The target is a putative quinol monooxygenase from Pseudonocardia sp.

Target sequence: MFDSPTPPTLLAKLTALPGKDNEVAALLAELAQEVRAEPGNVVFTVHRLRDDQNVFLVYEVYEDEHAFRAHMSTTHGLTFNERIETLVEGGASQLTWLTSNDT

Starting nanobody (VHH), numbered sequentially along the chain: QVQLVESGGGSVQAGGSLRLSCAASGNTSSIMSVGWFRQAPGKEREGVAALRTRSGRTYYADSVKGRFTVSLDNAKNTVYLQMNSLKPEDTALYYCAAAIYQVFLDKLREDEFDYWGQGTQVTVSA

Predicted structure:
């Protein structure tokens, strides 16, 4: 059922474990290049909190739900998820879904 | 899509054991994480345990650590929650949930799970 009239939009938060922030940063840089090449990715921008370099925020937009599901099944995404499992709190990104406030 | 059906709930005396089952059907290869949630009367639903389907890494809420075990039988597409040393405060409606991505294990959030079962009642009497 297509009841999602807006492009999937989310923030992914990753908090590197002590001493792992540079490794997470490098993995995110590699991932970003691959994700931006996905046909259905519209935005993929990686940021760190100014006051805590262990915390990364990734703003993501996909064309539609199919594009997001394709993103979740990519080899580069699955590999990234395996590599960060021991590098970040909770072993994964924490996802927050967004709705546009722009009319 | 994915359908989840829980079973194995029931009534048991404190100190007893129950095993809950969650049978998955449909596009089960897309499932990356499975979790168990519970909702006691008058309380918000809370995460109890979770398992990542590829790595086998598990999570348990502090209230159930050492008493509950989550496991996966890939051949049957079934996730289990073995509940031992049950207490009256474990009384709740238990839900199985599944996600198409790896969920955050330190704090389970309901909004990370895409598919939900109907729930199965567990009642633990003193």
């Amino acid at each position: 059922m297509f009841d999602s009239p807006t492009p999937p939009t989310l923030l992914a938060k990753l908090t590197a474990l002590p001493g792992k922030d540079n490794e997470v940063a490098a993995l995110l840089a590699e991932l970003a290049q691959e994700v931006r090449a996905e046909p259905g990715n519209v935005v993929f921008t990686v940021h760190r909190l100014r006051d805590d370099q262990n915390v990364f925020l990734v703003y993501e937009v996909y064309e539609d739900e199919h594009a997001f599901r394709a993103h979740m099944s990519t080899t580069h995404g699955l590999t990234f998820n395996e590599r960060i499992e021991t590098l970040v709190e909770g072993g994964a990104s924490q996802l927050t879904w967004l709705t546009s406030n722009d009319t | 899509q994915v359908q989840l059906v829980e079973s194995g709930g029931g009534s048991v005396q404190a100190g007893g054991s129950l095993r809950l089952s969650c049978a998955a059907s449909g596009n089960t290869s897309s499932i990356m994480s499975v979790g168990w949630f519970r909702q006691a009367p008058g309380k918000e639903r809370e995460g109890v345990a979770a398992l990542r389907t590829r790595s086998g890494r598990t999570y348990y809420a502090d209230s159930v650590k050492g008493r509950f075990t989550v496991s996966l039988d890939n051949a049957k597409n079934t996730v289990y929650l073995q509940m031992n040393s049950l207490k009256p405060e474990d009384t709740a409606l238990y839900y199985c949930a599944a996600a198409i991505y790896q969920v955050f294990l330190d704090k389970l959030r309901e909004d990370e799970f895409d598919y939900w079962g109907q729930g199965t009642q567990v009642t633990v009497s003193a």

All structures and outcomes here are computed predictions rather than measurements.

Following Y101F and D106I, both in the binder's CDR3, the target is predicted to be bound worse than by the starting design. One change removes a hydroxyl, and the other replaces a negative charge with a branched hydrocarbon. Neither design has a reliable position on the target, so contacts cannot explain the decline. The starting sequence remains the working design.

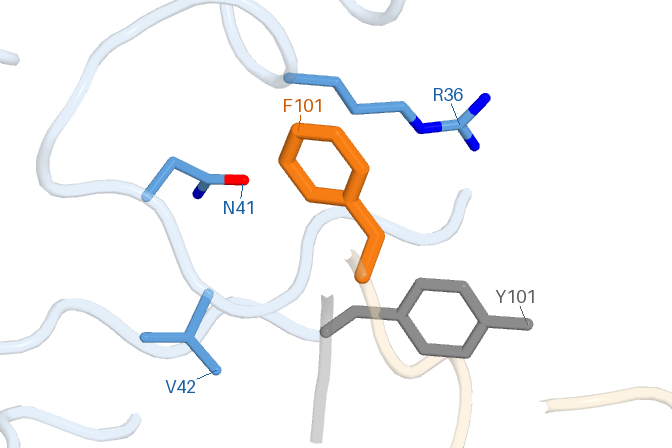
Y101F, with the old binder laid onto the new pose, showing the old side chain in gray, the new one in orange and target residues R36, N41 and V42 in blue. Here and below, any dashes link polar atoms that lie close in one sampled model; the description keeps to bonds found in a majority of the models.

The variant with Q102Y and F104A is expected to keep about the affinity of the working design. CDR3 gains an aromatic ring at one position and gives one up at another. Its placement on the target is still uncertain, and neither change is kept.

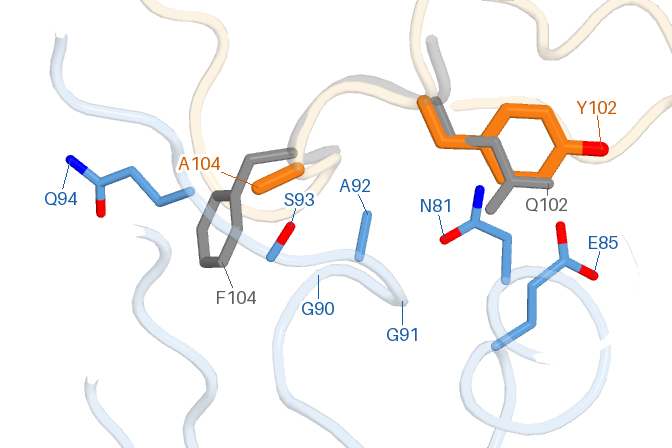
Q102Y and F104A, with target residues N81, E85 and G90 through Q94.

With E112Q in CDR3, the binder is modelled to bind the target less avidly. Glutamine has nearly the shape of glutamate but no charge, so the acid may be useful here, although there is no dependable pose to show how. E112 stays.

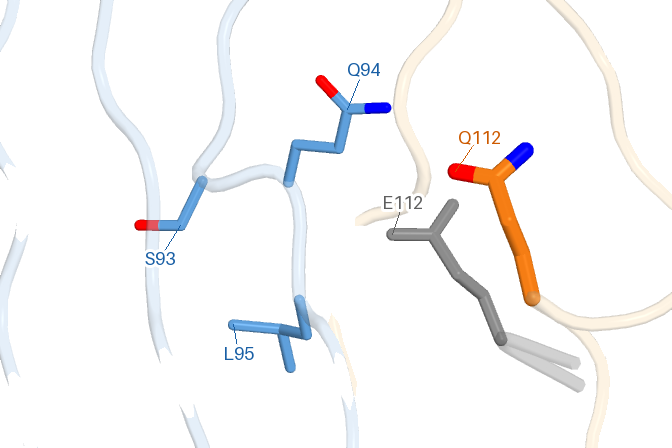
E112Q, with target residues S93, Q94 and L95.

Following R52K in CDR2, predicted binding is weaker than that of the working design. Lysine preserves the positive charge but lacks arginine's flat guanidinium group, which can donate hydrogen bonds in several directions. Charge alone therefore seems insufficient, though the contacts are unresolved. R52 is retained.

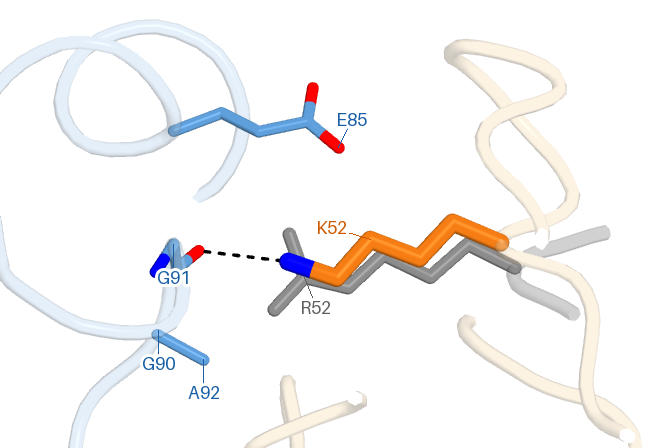
R52K, with target residues E85, G90, G91 and A92.

The variant with Y101F and Y115F is predicted to lose affinity for the target. Both CDR3 positions keep their rings and lose their hydroxyls. Y101F has now appeared in two weaker designs, but never alone or in a trustworthy pose, so its share of the loss is unknown. Both changes are dropped.

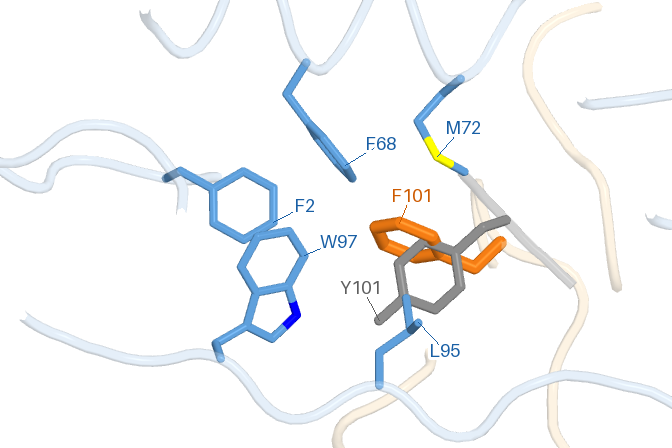
Y101F, with target residues F2, F68, M72, L95 and W97.

With R52Q in CDR2 and F104H in CDR3, the binder is expected to hold the target less tightly. The pair removes a positive charge and makes a hydrophobic ring more polar. The modelled complex is too uncertain to say which matters, and the working design is unchanged.

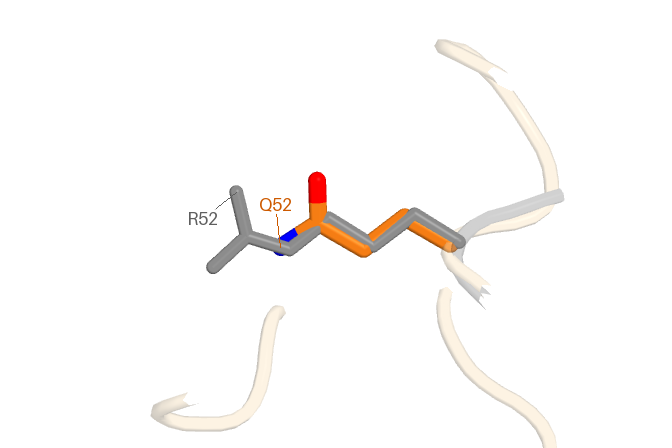
R52Q, with the old binder laid onto the new pose and no target residue close enough to be drawn.

Following Q102Y and E112D in CDR3, the target is predicted to be bound better than by the working design. The binder now takes a well-defined position, with Y102 lying against N81 and E85 on a target helix. Tyrosine offers a broad face and a polar tip, a plausible match for this polar surface. Binder D112 keeps the negative charge on a shorter side chain and only grazes target L95.

The contacts point toward the tyrosine, but Q102Y brought no gain when paired with F104A, so the credit belongs to the present pair as a whole. Both changes enter the working design.

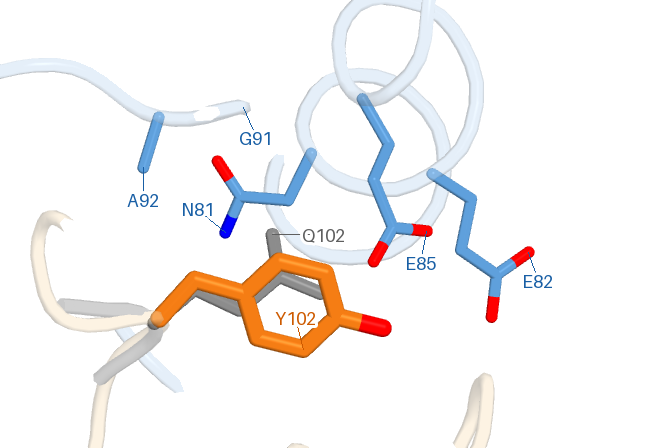
Q102Y, with target residues N81, E82, E85, G91 and A92.

The variant with D106K and K107D, which swaps neighbouring charges in CDR3, is computed to gain affinity. Binder D106 rests on target G90 and hydrogen-bonds to its backbone, whereas K106 forms a salt bridge with target E89. Position 107 has no lasting contact in either form, and binder Y102 loses its packing against target E85. Presenting a long, positive side chain to an acidic loop is a likely reason for the gain, though the two changes are not tested separately. Both are carried forward.

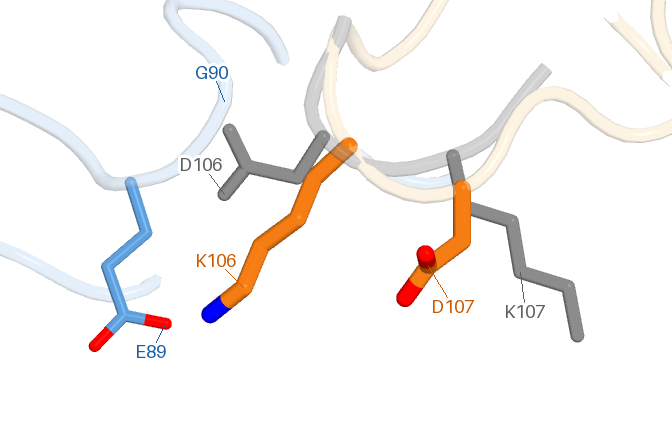
D106K and K107D, with target residues E89 and G90.

With S30I in CDR1 and F104S in CDR3, the binder is predicted to bind less avidly. The ring of binder F104 covers target E89, G90 and Q94, while the much smaller serine keeps only Q94. Binder I30 brushes target R69, where S30 has no steady partner. Elsewhere, binder R109 gains packing against target Q94, but binder M32 and I100 part from target L78 and R69, respectively. The lost packing may outweigh what is added, and the pair is set aside.

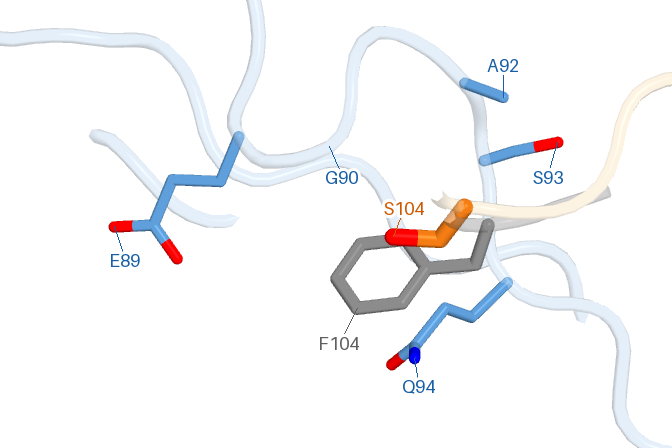
F104S, with target residues E89, G90, A92, S93 and Q94.

Following S55Y in CDR2, the target is expected to be bound far worse than by the working design. Binder S55 hydrogen-bonds to target E85, and with tyrosine in its place the binder no longer has a reliable pose. Both side chains carry a hydroxyl, but tyrosine holds it much farther out on a rigid ring, probably too bulky for a site that serine fits. S55 stays.

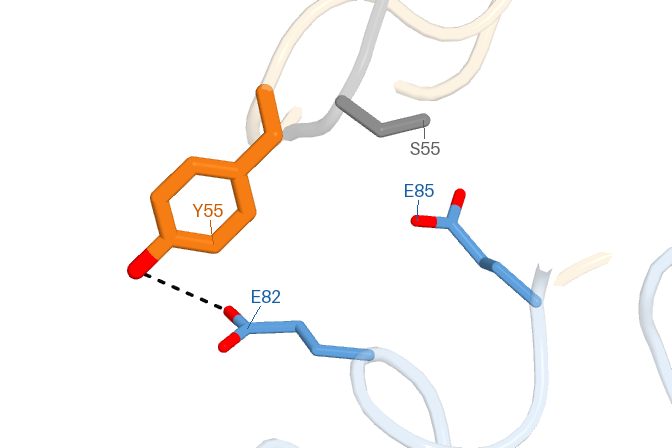
S55Y, with target residues E82 and E85.

The variant with F104S and D111E, both in CDR3, is predicted to roughly match the affinity of the working design. The packing of binder F104 gives way to glancing contacts with target E89, G90 and A92 through Q94, and neither acid at binder position 111 engages the target steadily. Target Q94 gains a hydrogen bond from binder D107 and packing from binder R109, while binder R57 loses its hydrogen bond to the backbone of target E85. These shifts may cancel out. Neither change is adopted.

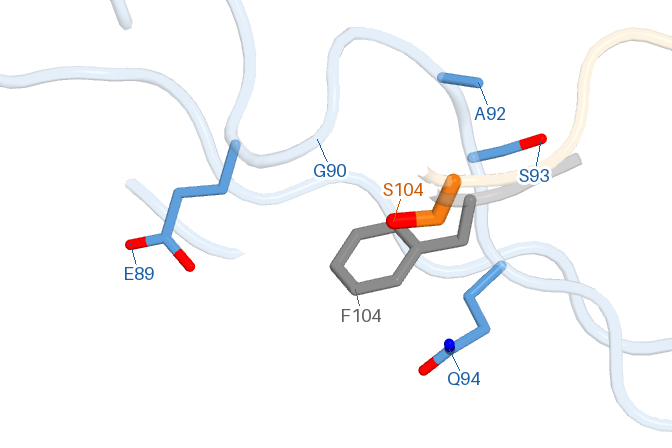
F104S, with target residues E89, G90 and A92 through Q94.

With A99T and F104S in CDR3, the binder is modelled to bind the target more avidly. This time binder S104 keeps the phenylalanine's packing against target G90 and Q94, hydrogen-bonds to the backbone of target E89, and pairs its own backbone with that of target S93. Binder Y59 also settles against target G90 and bonds to its backbone, and binder Y101 reaches target M1. Binder M32 and I100 lose their contacts with target L78 and R69.

Neither alanine nor threonine at binder position 99 has a steady target contact. Since F104S has now accompanied a loss, a tie and a gain, its value appears to depend on its companion. One reading is that the branched threonine shapes CDR3 so that serine can sit close to the target's loop. The pair joins the working design.

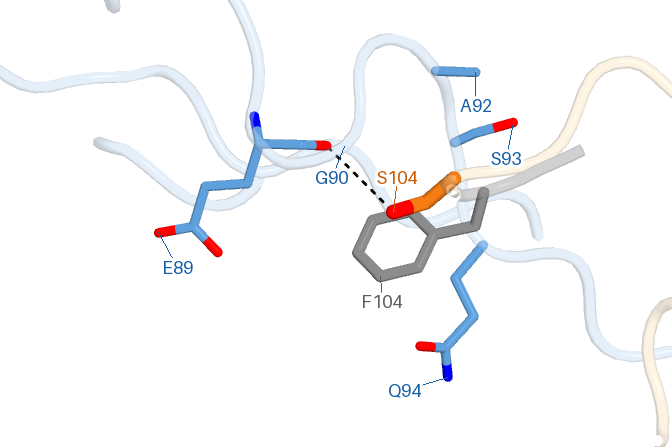
F104S, shown with E89, G90, A92, S93 and Q94 of the target.

Following Y102R and S104P in CDR3, predicted binding is far weaker than that of the working design. Binder R102 looks well placed: it keeps the packing against target N81 and adds hydrogen bonds to N81 and the G91 backbone, contact with A92 and a salt bridge with E85. Binder P104 lies against target G90, S93 and Q94, but the hydrogen bonds to the E89 and S93 backbones are gone. In CDR2, binder S55 releases target E85 and binder Y59 releases target G90.

Proline has no backbone NH and restricts the shape of a loop, so it may disrupt the pairing, although the arginine could also disturb CDR2 by competing for target E85. New contacts at one position evidently need not improve the whole interface. Both changes are discarded.

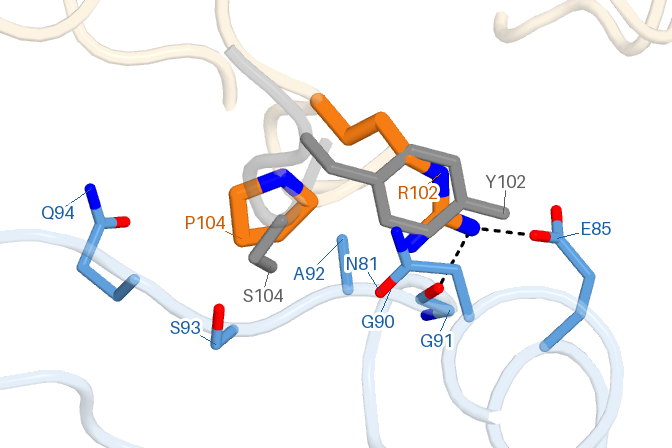
Y102R and S104P, with target residues N81, E85 and G90 through Q94.

The variant with Y101L and S104K, both in CDR3, is expected to lose a great deal of affinity. In the working design, binder Y101 lies against the hydrophobic target residues M1, F68, M72 and W97, and binder S104 fits closely along the target's loop. The variant has no dependable pose. Leucine may cover the hydrophobic patch poorly and lysine may crowd the loop, but their effects cannot be separated. Neither is kept.

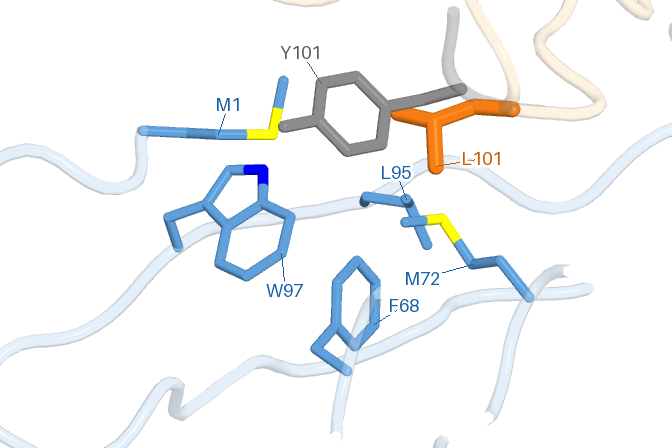
Y101L, with target residues M1, F68, M72, L95 and W97.

With M32K in CDR1, the binder is predicted to hold the target more tightly. Neither the methionine of the working design nor the new lysine has a persistent target contact, and binder Y101 loses its contact with target M1, so the contacts do not explain the gain. An added positive charge might suit this acidic site from a distance, but that is conjecture. M32K is carried forward.

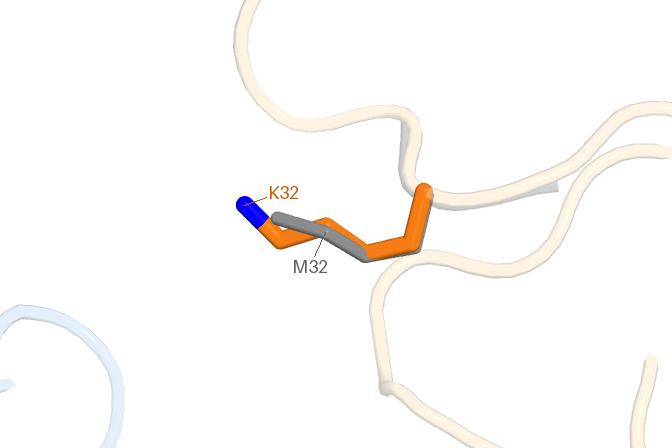
M32K, with no target residue close enough to be drawn.

Following S30I in CDR1, the target is expected to be bound about as well as by the working design. Neither side chain engages the target steadily, so the added hydrophobic surface apparently has nothing to bury itself against. This hints that S30I contributed little to the earlier decline with F104S, though the surrounding sequence now differs. S30 stays.

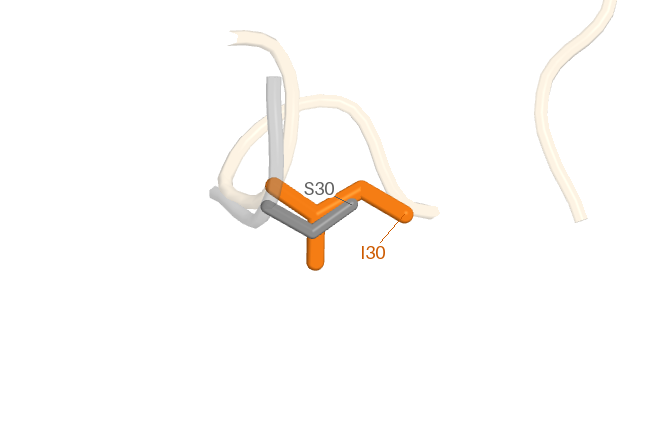
S30I, with no target residue near enough to be drawn.

The variant with Y101I and S104N in CDR3 is computed to lose affinity. Binder N104 reproduces the contacts of the serine, but binder I101 keeps only target M72, giving up F68 and W97. New hydrogen bonds from binder R52 and R109 to the backbones of target G91 and L95, respectively, do not make up the difference. Loss of the aromatic ring is the likelier cause, though neither change is tested alone. The working design stands.

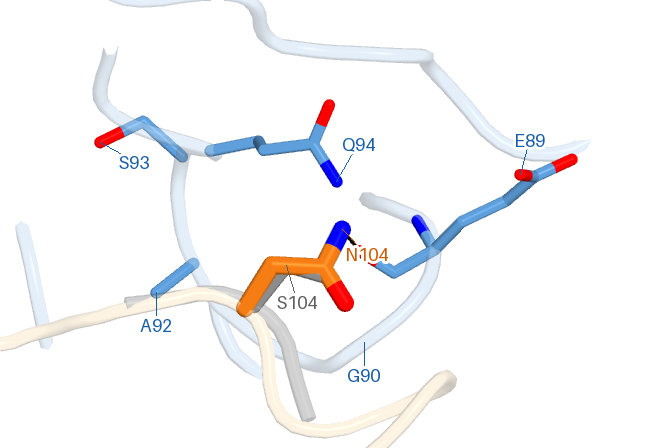
S104N, with target residues E89, G90, A92, S93 and Q94.

The best design overall carries M32K, A99T, Q102Y, F104S, D106K, K107D and E112D. It is predicted to bind far better than the starting design, and its interface is modelled with confidence.

Final sequence: QVQLVESGGGSVQAGGSLRLSCAASGNTSSIKSVGWFRQAPGKEREGVAALRTRSGRTYYADSVKGRFTVSLDNAKNTVYLQMNSLKPEDTALYYCAATIYYVSLKDLREDDFDYWGQGTQVTVSA

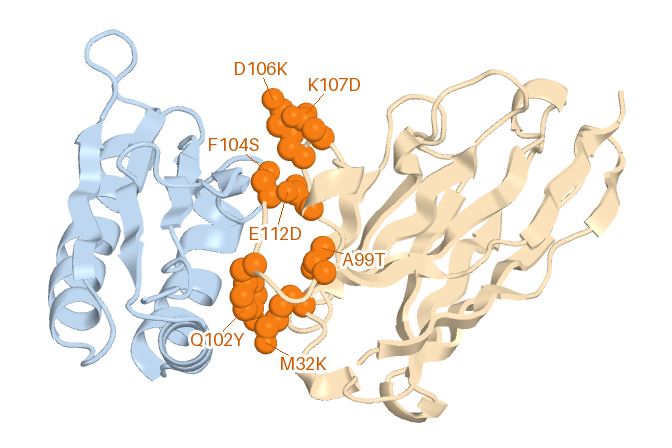
The whole final complex, with the target in pale blue, the binder in pale orange and the side chains that differ from the start as orange spheres.

Against this target, the predictions favor a binder whose CDR3 covers the hydrophobic patch and follows the loop from target E89 to S93. Binder Y101 supplies a broad aromatic side chain for target F68, M72 and W97, with binder V103 against target L95 and binder Y102 against target N81. Along the loop, the favored arrangement is a small polar serine at binder position 104, together with T99. It allows hydrogen bonds to the backbones of target E89 and S93, while binder L105 pairs backbones with target G90, binder Y59 rests against that glycine, and binder R109 hydrogen-bonds to target Q94.

The predictions also favor positive charges and hydrogen-bond donors facing the target's glutamates. Binder R54, R52 and K106 form salt bridges with target E82, E85 and E89, respectively. R52 also bonds to the backbone of target G90, and binder S55 and R57 add further contact with target E85. Away from the main contacts, lysine is preferred to methionine at binder position 32, and an acid to glutamine at 112.

The clearest changes to avoid in the binder are a bulky ring at 55 and the replacement of R52, even by lysine. Aliphatic residues at 101, and proline or lysine at 104, also appear only in designs predicted to bind worse, although each is tested alongside another change.